# Binding of an Antibody Fv to a MutT-Family Pyrophosphatase

## The target and its site

The target was 8-oxo-dGTP pyrophosphatase MutT, a NUDIX-family protein from Microbacteriaceae. Enzymes of this kind hydrolyse oxidized dGTP before it can be built into DNA. The binder was an antibody Fv, a VH paired with a VL. Structures and changes in binding alike were computed by a model; none was measured. Residues are numbered sequentially along each chain.

Target sequence: MTAVVQVDDRFLVARQRDSGLWSLVGGSIEPGEEPEAALLREVREELGVPVAVRGIVGAYGGAALETSYPNGDRVGYVTIAYRCEPASTDFALEPSELIETRWVTQADIAGLDRHRWIDDVLEDAVRTAP

Starting design, VH and VL: VH: QVQLVQSGAEVKKPGASVKVSCKASGYGYMDNNIHWVRQAPGQGLEYMGWINFEGGIANYAQKFQGRVTMTRDTSISTVYMEVRRLRSDDTAVYYCATNDDFTYVWGQGTLVTVSS VL: DIVMTQSPSSLSASVGDRVTITCRASQNIRSYLHWYQHEPGKAPKLLIYAASTLQGGVTSRFSGSGSGTDFTLTISTLQPEDFATYYCLQNRYEPSTFGGGTKVDIK

Predicted complex (target, then binder):
């Protein structure tokens, strides 16, 4: 699940500890967990604040979300991106997951070392803005 | 404030290997990814891939997959880029670079010459 | 891989000239296009990121435009320090790819 955390024309990006790359906050669904509940849990765990879900931006997958593991397995991830409004911007980051956060316009992410799949998510978030 | 210093020039024979080092210093370097770019004589710049400094995970451009290995040693703040089974067309200046804000900080370049 | 085609491959110009360099992507890269200046023996220098955003500390003689597949770097009034090779770089799709370069020589 993926959180598009937005205030005005700026989006929250977070630098992931395991990759050093900028990305969007999110994580995996737990067994028996509904998609929106998984999103809210992950955002709370990583940012330390609640968000309000305002809709779905889109679903994403394909080659940009494929991972190869040392045992030879190839995994294709699928994520649903939700438009979110944070209750507070005073974050308490989960240090085992995130290094830092930044508020950026969609255009500014081009200058960051980032997971490239988020480009489509943020482009779509701008295109579908209410 | 990240700075990158690379190892010196190398001369190698075809079929050999070369390992170029890139030593990082300054605040925040441990969290950064190190990118590698090369330029053959009379040619343009060519992107090779990157390595995550802290975690050691590497990503390679398809052209270099299988012949290039990137590693790091966090105890001495250094990443390494190795090219195996060298050919004459691997003669190039090799650069390391790291993202700093919306730009990149570059190493000084390392000339690798492959000749028989 | 995304192919980036630069034009021209070289040009000769005089100090004071307006110089225009183009870059075409083999598929839509929106605005994920960056311009670098490179002199032999020096590290590449970022001029423009995200197609049109001037990097801090870069003279306003440089400007960038375009989106999608067609991009332009403009030097409004060429100066002696601008004689170099210029590269576009796309970073929308892995792997990032450079254009073939445009060498700007003194006439």
């Amino acid at each position: 699940m993926t959180a598009v955390v937005q205030v005005d024309d700026r989006f929250l990006v977070a630098r992931q500890r395991d990759s050093g790359l900028w990305s969007l906050v999110g994580g995996s669904i737990e067994p028996g967990e509904e998609p929106e509940a998984a999103l809210l849990r992950e955002v709370r765990e990583e940012l330390g604040v609640p968000v309000a879900v305002r809709g779905i931006v889109g679903a994403y997958g394909g080659a940009a979300l494929e991972t190869s593991y040392p045992n030879g397995d190839r995994v294709g991830y699928v994520t649903i991106a939700y438009r979110c409004e944070p209750a507070s911007t005073d974050f308490a980051l989960e240090p085992s997951e995130l290094i830092e956060t930044r508020w950026v316009t969609q255009a500014d992410i081009a200058g960051l070392d980032r997971h490239r799949w988020i480009d489509d998510v943020l482009e779509d978030a701008v295109r579908t803005a209410p | 404030q990240v700075q990158l210093v690379q190892s010196g020039a190398e001369v190698k024979k075809p079929g050999a290997s070369v390992k170029v080092s890139c030593k990082a210093s300054g605040y925040g370097y441990m969290d950064n990814n190190i990118h590698w770019v090369r330029q053959a004589p009379g040619q343009g710049l060519e992107y090779m891939g990157w390595i995550n400094f802290e975690g050691g995970i590497a990503n390679y451009a398809q052209k270099f997959q299988g012949r290039v290995t990137m590693t790091r040693d966090t105890s001495i703040s250094t990443v390494y880029m190795e090219v195996r089974r060298l050919r004459s067309d691997d003669t190039a200046v090799y650069y390391c670079a790291t993202n700093d804000d919306f730009t990149y900080v570059w190493g000084q370049g390392t000339l690798v010459t492959v000749s028989s | 891989d995304i192919v980036m085609t630069q034009s021209p491959s070289s040009l000769s110009a005089s100090v004071g000239d307006r110089v225009t360099i183009t870059c075409r992507a083999s598929q839509n890269i929106r605005s994920y296009l960056h311009w670098y200046q490179h002199e032999p023996g020096k590290a590449p220098k970022l001029l423009i990121y995200a197609a049109s955003t001037l990097q801090g500390g870069v003279t306003s003689r440089f400007s960038g435009s375009g989106s999608g597949t067609d991009f332009t770097l403009t030097i409004s009034t060429l100066q002696p320090e601008d004689f170099a090779t210029y590269y576009c770089l796309q970073n929308r799709y892995e792997p990032s790819t450079f254009g073939g370069g445009t060498k700007v020589d003194i006439k």

The site combined two surfaces. The first was helical, running from Gln106 to Gly111 and from Arg116 to Glu123, with a loop (Leu112 to Arg114) between. The second was built from strands and loops and included Arg15, Arg17, Ser19, Leu21, Ile99 and Arg102. Charge was plentiful and mixed: Asp108, Asp113, Asp119, Asp120 and Glu123 lay close to Arg114 and Arg116. Small nonpolar patches, notably Ala110 and Gly111, sat among them. In the starting model VH covered the strands and reached Asp113, while VL lay mostly on the helices.

## The centre of the interface, around Gly111

The first mutant carried Y49L in the VL framework. Tyr49 had made only marginal contact with the target's Asp108 and Gly111. The mutant scored above the starting design and became the incumbent. Leu49 packed against Gly111, and VL Arg92 gained a salt bridge with Asp119, although VL His34 lost its hydrogen bond to the backbone of Ala110. A compact, nonpolar side chain probably suited the glycine surface better than the larger phenol.

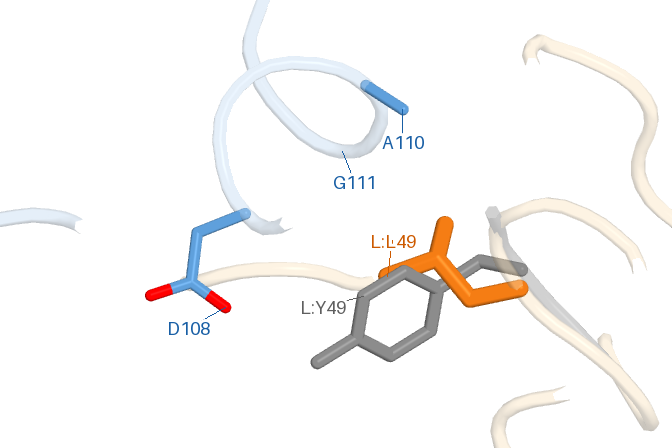
Close-up of VL Y49L, with the old side chain in gray, the new one in orange and target residues Asp108, Ala110 and Gly111 in blue. Each close-up shows one of several predicted models, with close polar atoms joined by dashes; the text counts only contacts that most of the models share.

The next mutant combined W50Y/F102W in VH with N91Y in VL. Trp50 had packed on Leu21, and Phe102 on Asp108, Gly111 and Leu112. Asn91 had bonded through its side chain to the backbone of Ala110 and through its own backbone to Arg114 and Arg116. The triple mutant scored far below the incumbent, which was kept. The model could not place any of the three new side chains reliably, so the contacts neither explained the large loss nor showed which substitution caused it.

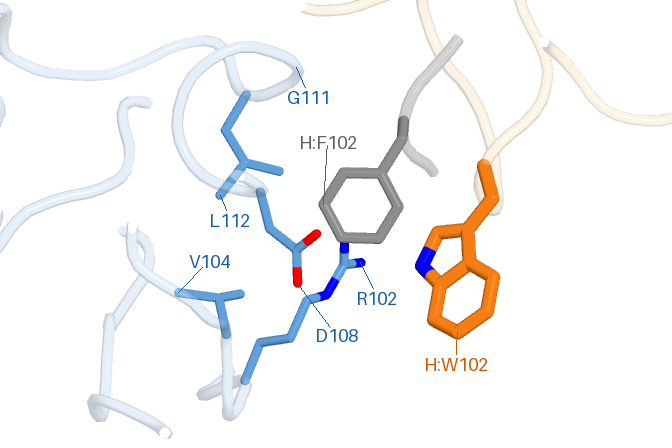
Close-up of VH F102W, with the variant laid onto the earlier design's pose, beside target residues Arg102, Val104, Asp108, Gly111 and Leu112.

At the same VL position, N91R was then tried alone, replacing the small amide that had bridged Ala110, Arg114 and Arg116. It was predicted to destabilize the complex relative to the incumbent, which stood. Arg91 formed a salt bridge with Asp113 and kept the backbone hydrogen bonds, but the side-chain bond to Ala110 was gone. Its positive charge also sat near Arg114 and Arg116, and this repulsion probably outweighed the new salt bridge.

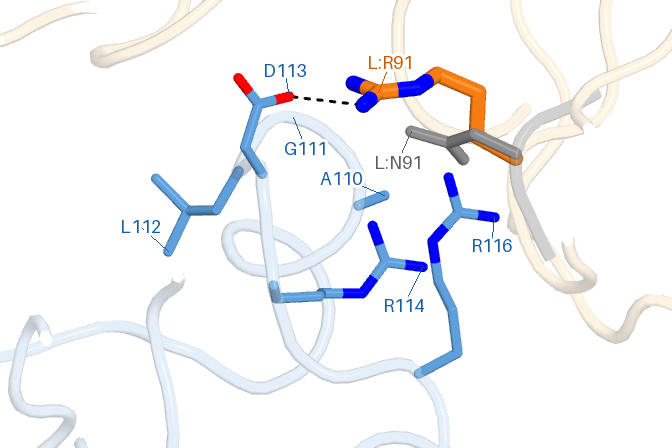
Close-up of VL N91R beside target residues Ala110, Gly111, Leu112, Asp113, Arg114 and Arg116.

In CDR-H3, N99K replaced an asparagine whose side chain had hydrogen-bonded to the backbone of Gly111 and packed on Asp113. This mutant, too, scored below the incumbent and was set aside. Lys99 kept the bond to Gly111 but lost the packing on Asp113, and no steady salt bridge with that aspartate appeared. The lost packing may have contributed, though the contacts gave only a partial account.

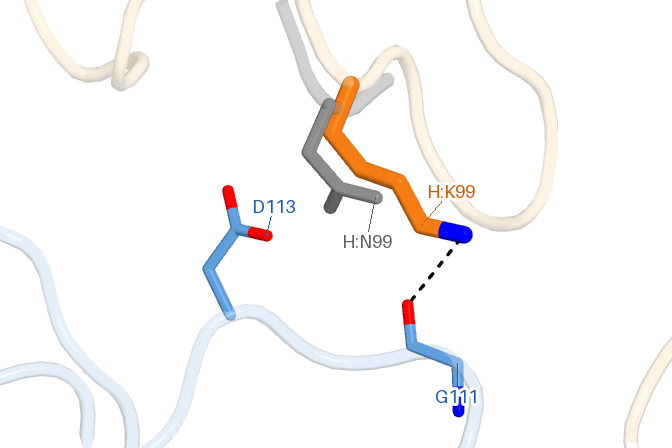
Close-up of VH N99K beside target residues Gly111 and Asp113.

## The helix face and the arginines

Attention passed to CDR-L1 with Y32L. Tyr32 had hydrogen-bonded to Gln106 and Glu123 and packed on Ile109, Ala110, Arg114, Asp119 and Glu123. The substitution was predicted to destabilize the complex, and the incumbent remained. Leu32 packed only on Ala110 and Asp119. Leucine's side chain cannot hydrogen-bond, which probably left the polar part of this surface poorly served.

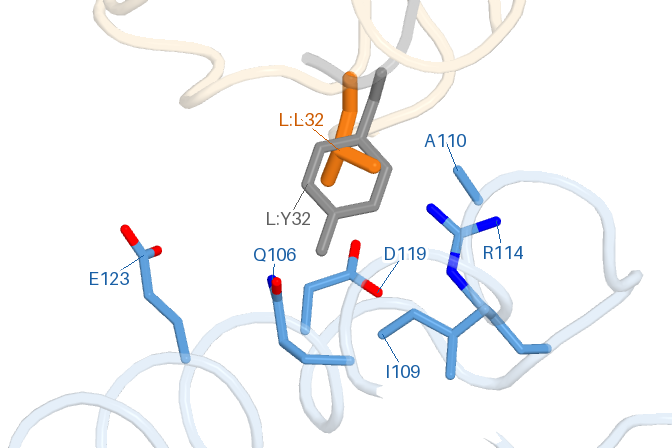
Close-up of VL Y32L beside target residues Gln106, Ile109, Ala110, Arg114, Asp119 and Glu123.

A further mutant joined N32Q/Y104K in VH to E94D in VL. Asn32 had hydrogen-bonded to Arg15, Tyr104 to Asp113, and Glu94 had both packed on and formed a salt bridge with Arg116. The result was roughly level with the incumbent, which was retained. Gln32 made only slight contact with Arg15 and Lys104 had no steady partner, whereas Asp94 preserved both interactions with Arg116, as expected from its matching charge. How the three effects balanced could not be resolved.

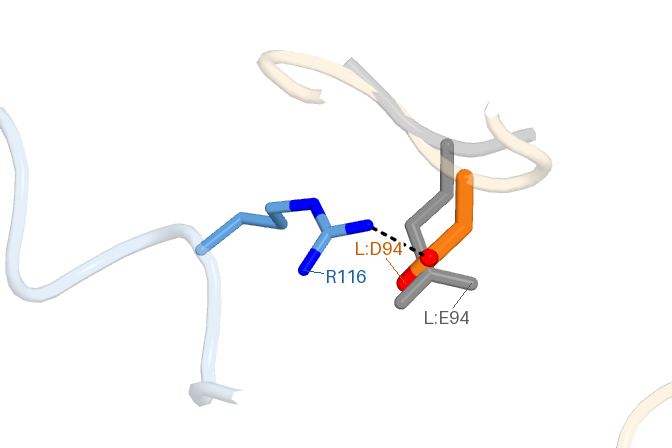
Close-up of VL E94D beside target residue Arg116.

N99K returned in VH, now paired with T53K in VL. Asn99 still held the Gly111 backbone and packed on Asp113; Thr53 had no steady target contact. The pair scored below the incumbent and was not carried forward. This was despite two new salt bridges, Lys99 with Asp113 and Lys53 with Asp108, so the contacts did not explain the loss.

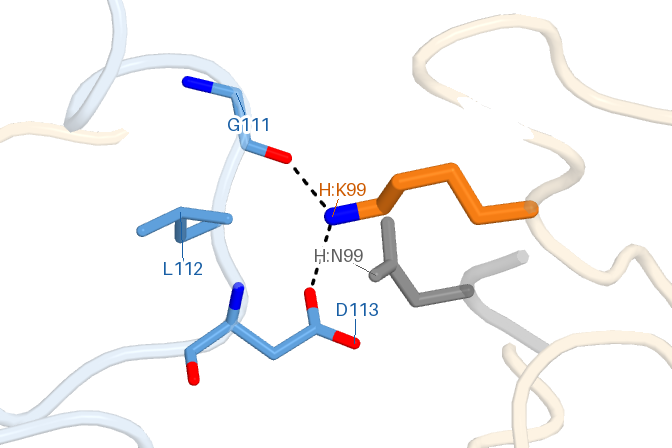
Close-up of VH N99K beside target residues Gly111, Leu112 and Asp113.

## The edges of both chains

The following mutant combined D31Y in VH with S31F/S96D in VL. VH Asp31 had formed a backbone hydrogen bond to Arg15, a salt bridge with Arg17 and packing on Ile99. VL Ser31 had touched nothing steadily, and Ser96 had hydrogen-bonded to Arg116. Together the substitutions were predicted to stabilize the complex, and this mutant became the incumbent. Tyr31 kept its contacts with Arg15 and Ile99 but gave up the salt bridge, Phe31 packed on Gln106 and Ala110, and Asp96 formed a salt bridge with Arg116. Added nonpolar surface and a charge opposite to Arg116 plausibly helped, but the shares were not separated.

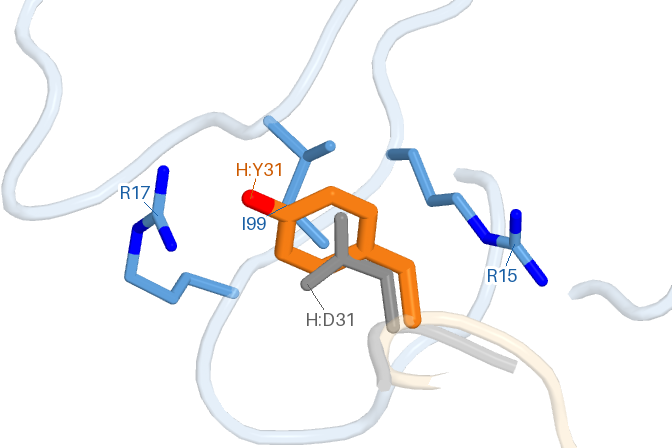
Close-up of VH D31Y beside target residues Arg15, Arg17 and Ile99.

H35N/D101W in VH and R30Y in VL came next. His35 had hydrogen-bonded to and packed on Asp113, Asp101 had paired with Arg102, and Arg30 had formed a salt bridge with Glu123 while packing on it. The mutant was nearly indistinguishable from the incumbent, which was kept. Asn35 lost steady contact, Trp101 packed on Arg102 and Leu112, and Tyr30 retained only the packing. New packing may have offset the lost polar contacts.

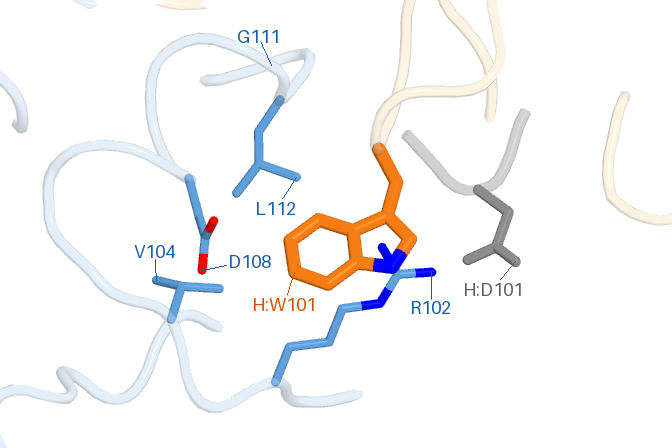
Close-up of VH D101W, with the old binder laid onto the new pose, beside target residues Arg102, Val104, Asp108, Gly111 and Leu112.

Another aromatic residue was placed at the same VH position in D101Y, alongside F31I in VL. Asp101 again began with its Arg102 salt bridge, and Phe31 with its packing on Gln106 and Ala110. Once more the score barely moved, and the incumbent stayed. Tyr101 packed on Arg102, while Ile31 made no steady contact. An aromatic ring can lie against an arginine, which may be why the lost charge pair was tolerated.

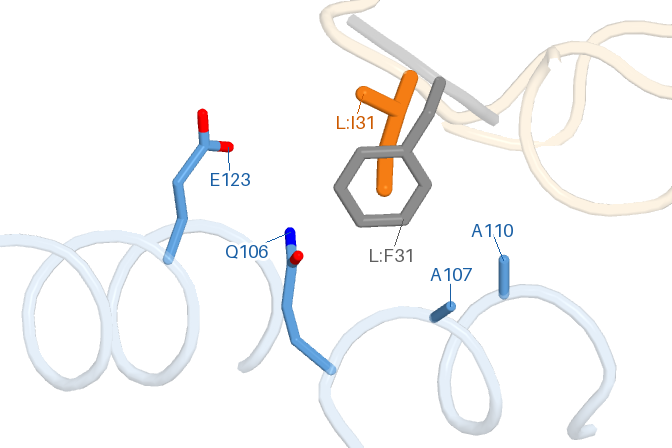
Close-up of VL F31I beside target residues Gln106, Ala107, Ala110 and Glu123.

## Asp113 and the outer loops

N99K was tested alone against the newer incumbent, in which Asn99 hydrogen-bonded to the Gly111 backbone. This time it scored about the same, and the incumbent was retained. Lys99 kept that bond, packed on Gly111 and Asp113, and formed a salt bridge with Asp113. VH His35 lost its packing on Asp113 and Tyr104 its hydrogen bond there, so gains and losses around one aspartate may have cancelled.

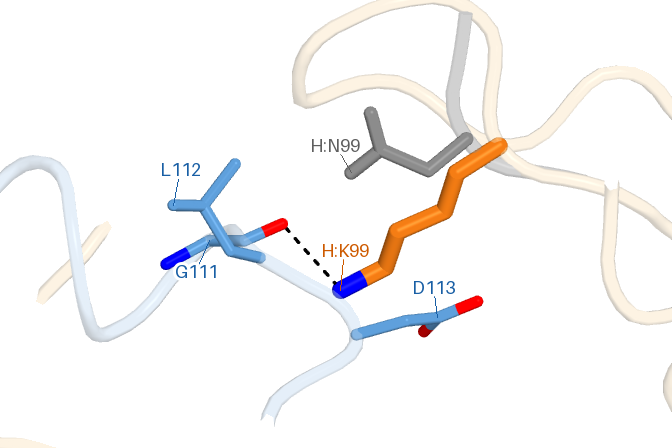
Close-up of VH N99K beside target residues Gly111, Leu112 and Asp113.

In CDR-L2, T53V altered a residue that only grazed Ala107. The change was neutral, and the incumbent held its place. Val53 made the same marginal contact, consistent with the similar size of the two side chains.

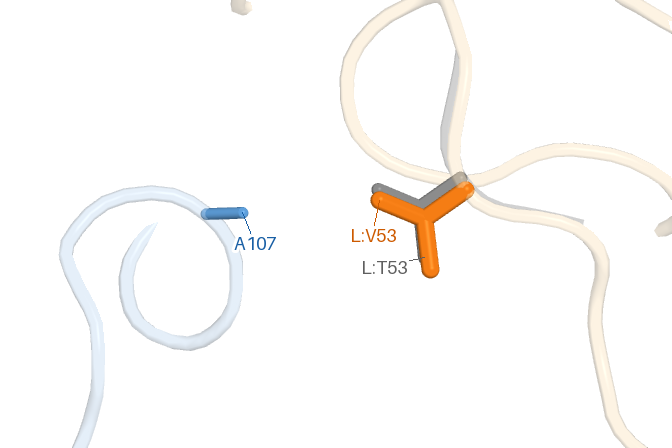
Close-up of VL T53V beside target residue Ala107.

Two VH substitutions, N33L/N99K, were then combined. Asn33 had lain near Arg15, Ser19, Gly20, Leu21 and Asp113 without firm contact, and Asn99 had held the Gly111 backbone. The double mutant scored above the incumbent and replaced it. Leu33 packed on Leu21 and Asp113, while Lys99 kept its bond to Gly111 and paired with Asp113. Since N99K alone had been neutral in this same background, the gain pointed to Leu33, acting either by itself or together with Lys99. Its nonpolar contact with Leu21 offers a likely reason.

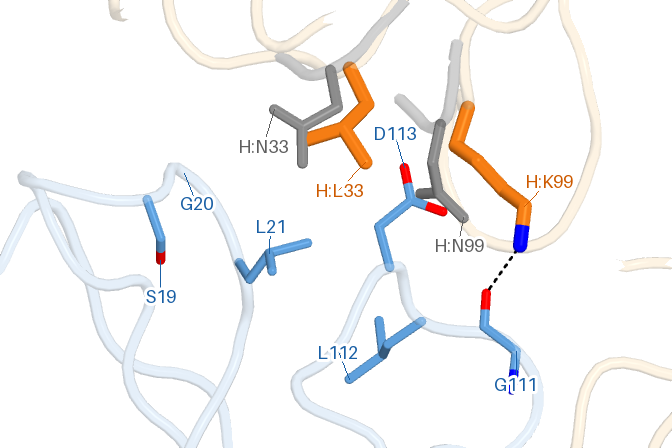
Close-up of VH N33L/N99K beside target residues Ser19, Gly20, Leu21, Gly111, Leu112 and Asp113.

L33V in VH and Y32W in VL followed. Leu33 had packed on Leu21 and Asp113; Tyr32 had packed on Ala110, Arg114, Asp119 and Glu123 and hydrogen-bonded to Glu123. The mutant scored far below the incumbent, which was kept. The shorter Val33 made only slight contact, but Trp32 preserved Tyr32's interactions and added Ile109. The contacts therefore did not account for so large a drop, and the two substitutions were not separated.

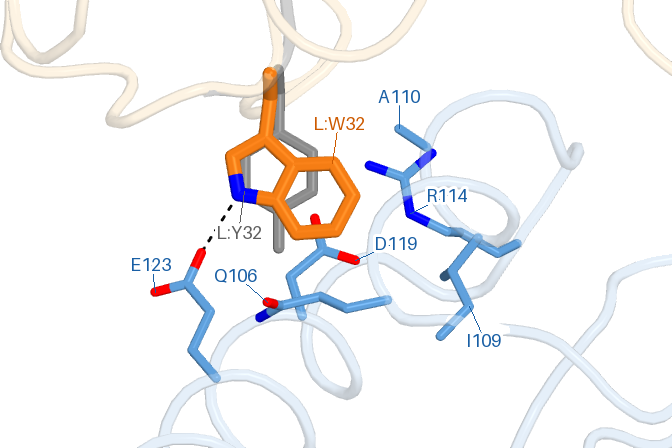
Close-up of VL Y32W beside target residues Gln106, Ile109, Ala110, Arg114, Asp119 and Glu123.

The last mutant paired G55N in VH with T53K in VL. Gly55 had no steady target contact, and Thr53 only brushed Ala107. The score was essentially unchanged, leaving the incumbent in place. Asn55 hydrogen-bonded to the backbone of Asp18 and Lys53 formed a salt bridge with Asp108. The cost of removing water from these polar groups may have offset the new bonds.

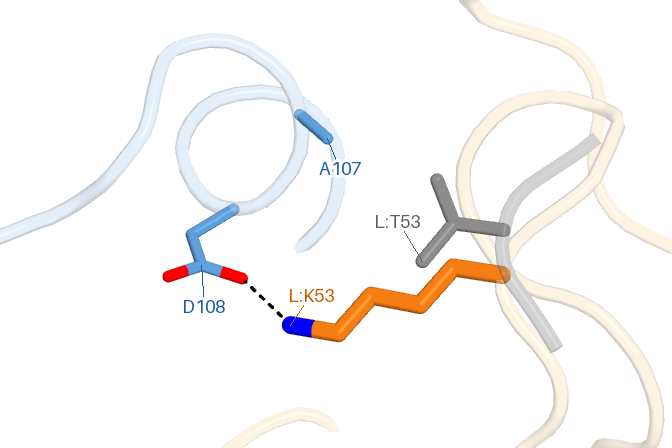
Close-up of VL T53K beside target residues Ala107 and Asp108.

## The final design

The best design was thus the N33L/N99K mutant, which also carried D31Y in VH and S31F/Y49L/S96D in VL. It was predicted to bind far better than the starting design, and its interface was modelled with confidence.

Final design, VH and VL: VH: QVQLVQSGAEVKKPGASVKVSCKASGYGYMYNLIHWVRQAPGQGLEYMGWINFEGGIANYAQKFQGRVTMTRDTSISTVYMEVRRLRSDDTAVYYCATKDDFTYVWGQGTLVTVSS VL: DIVMTQSPSSLSASVGDRVTITCRASQNIRFYLHWYQHEPGKAPKLLILAASTLQGGVTSRFSGSGSGTDFTLTISTLQPEDFATYYCLQNRYEPDTFGGGTKVDIK

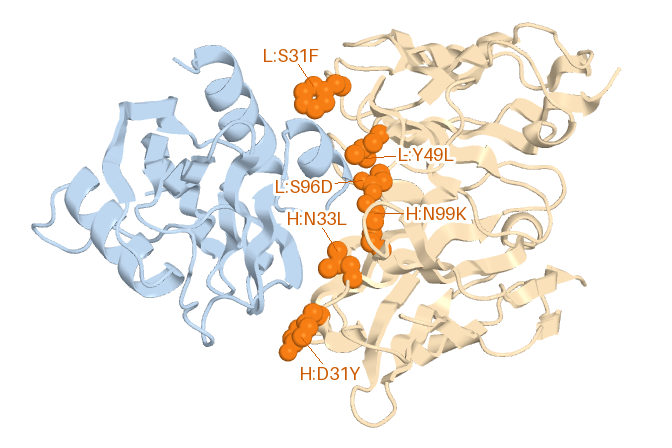
The whole final complex, with the target in pale blue, the binder in pale orange and the side chains that differ from the start as orange spheres.

## What this target wants from a binder

On the VL side, the predictions favored a small amide at position 91, serving the Ala110 backbone without adding positive charge beside Arg114 and Arg116. They favored Tyr32, which combined packing with a hydrogen bond to Glu123; leucine was worse, and tryptophan failed only in company with L33V. Acidic residues at 94 and 96 matched Arg116, though the benefit of Asp96 was never isolated. Leu49 suited Gly111.

On the VH side, a leucine at position 33 was favored against Leu21, at least alongside Lys99. Lys99 itself depended on context: it was unfavorable in the early background, neutral later, and part of the best design. Tyr31 also belonged to that design, but its separate effect is unknown. Position 101 tolerated aromatic residues in place of aspartate, at least in combination.

The predictions advise against arginine at VL 91 and against treating every new salt bridge as a gain, since Lys53 formed one without improving the score. They also urge caution in altering Trp50, Phe102 and Asn91 together, a combination that was heavily penalized without revealing which change was to blame.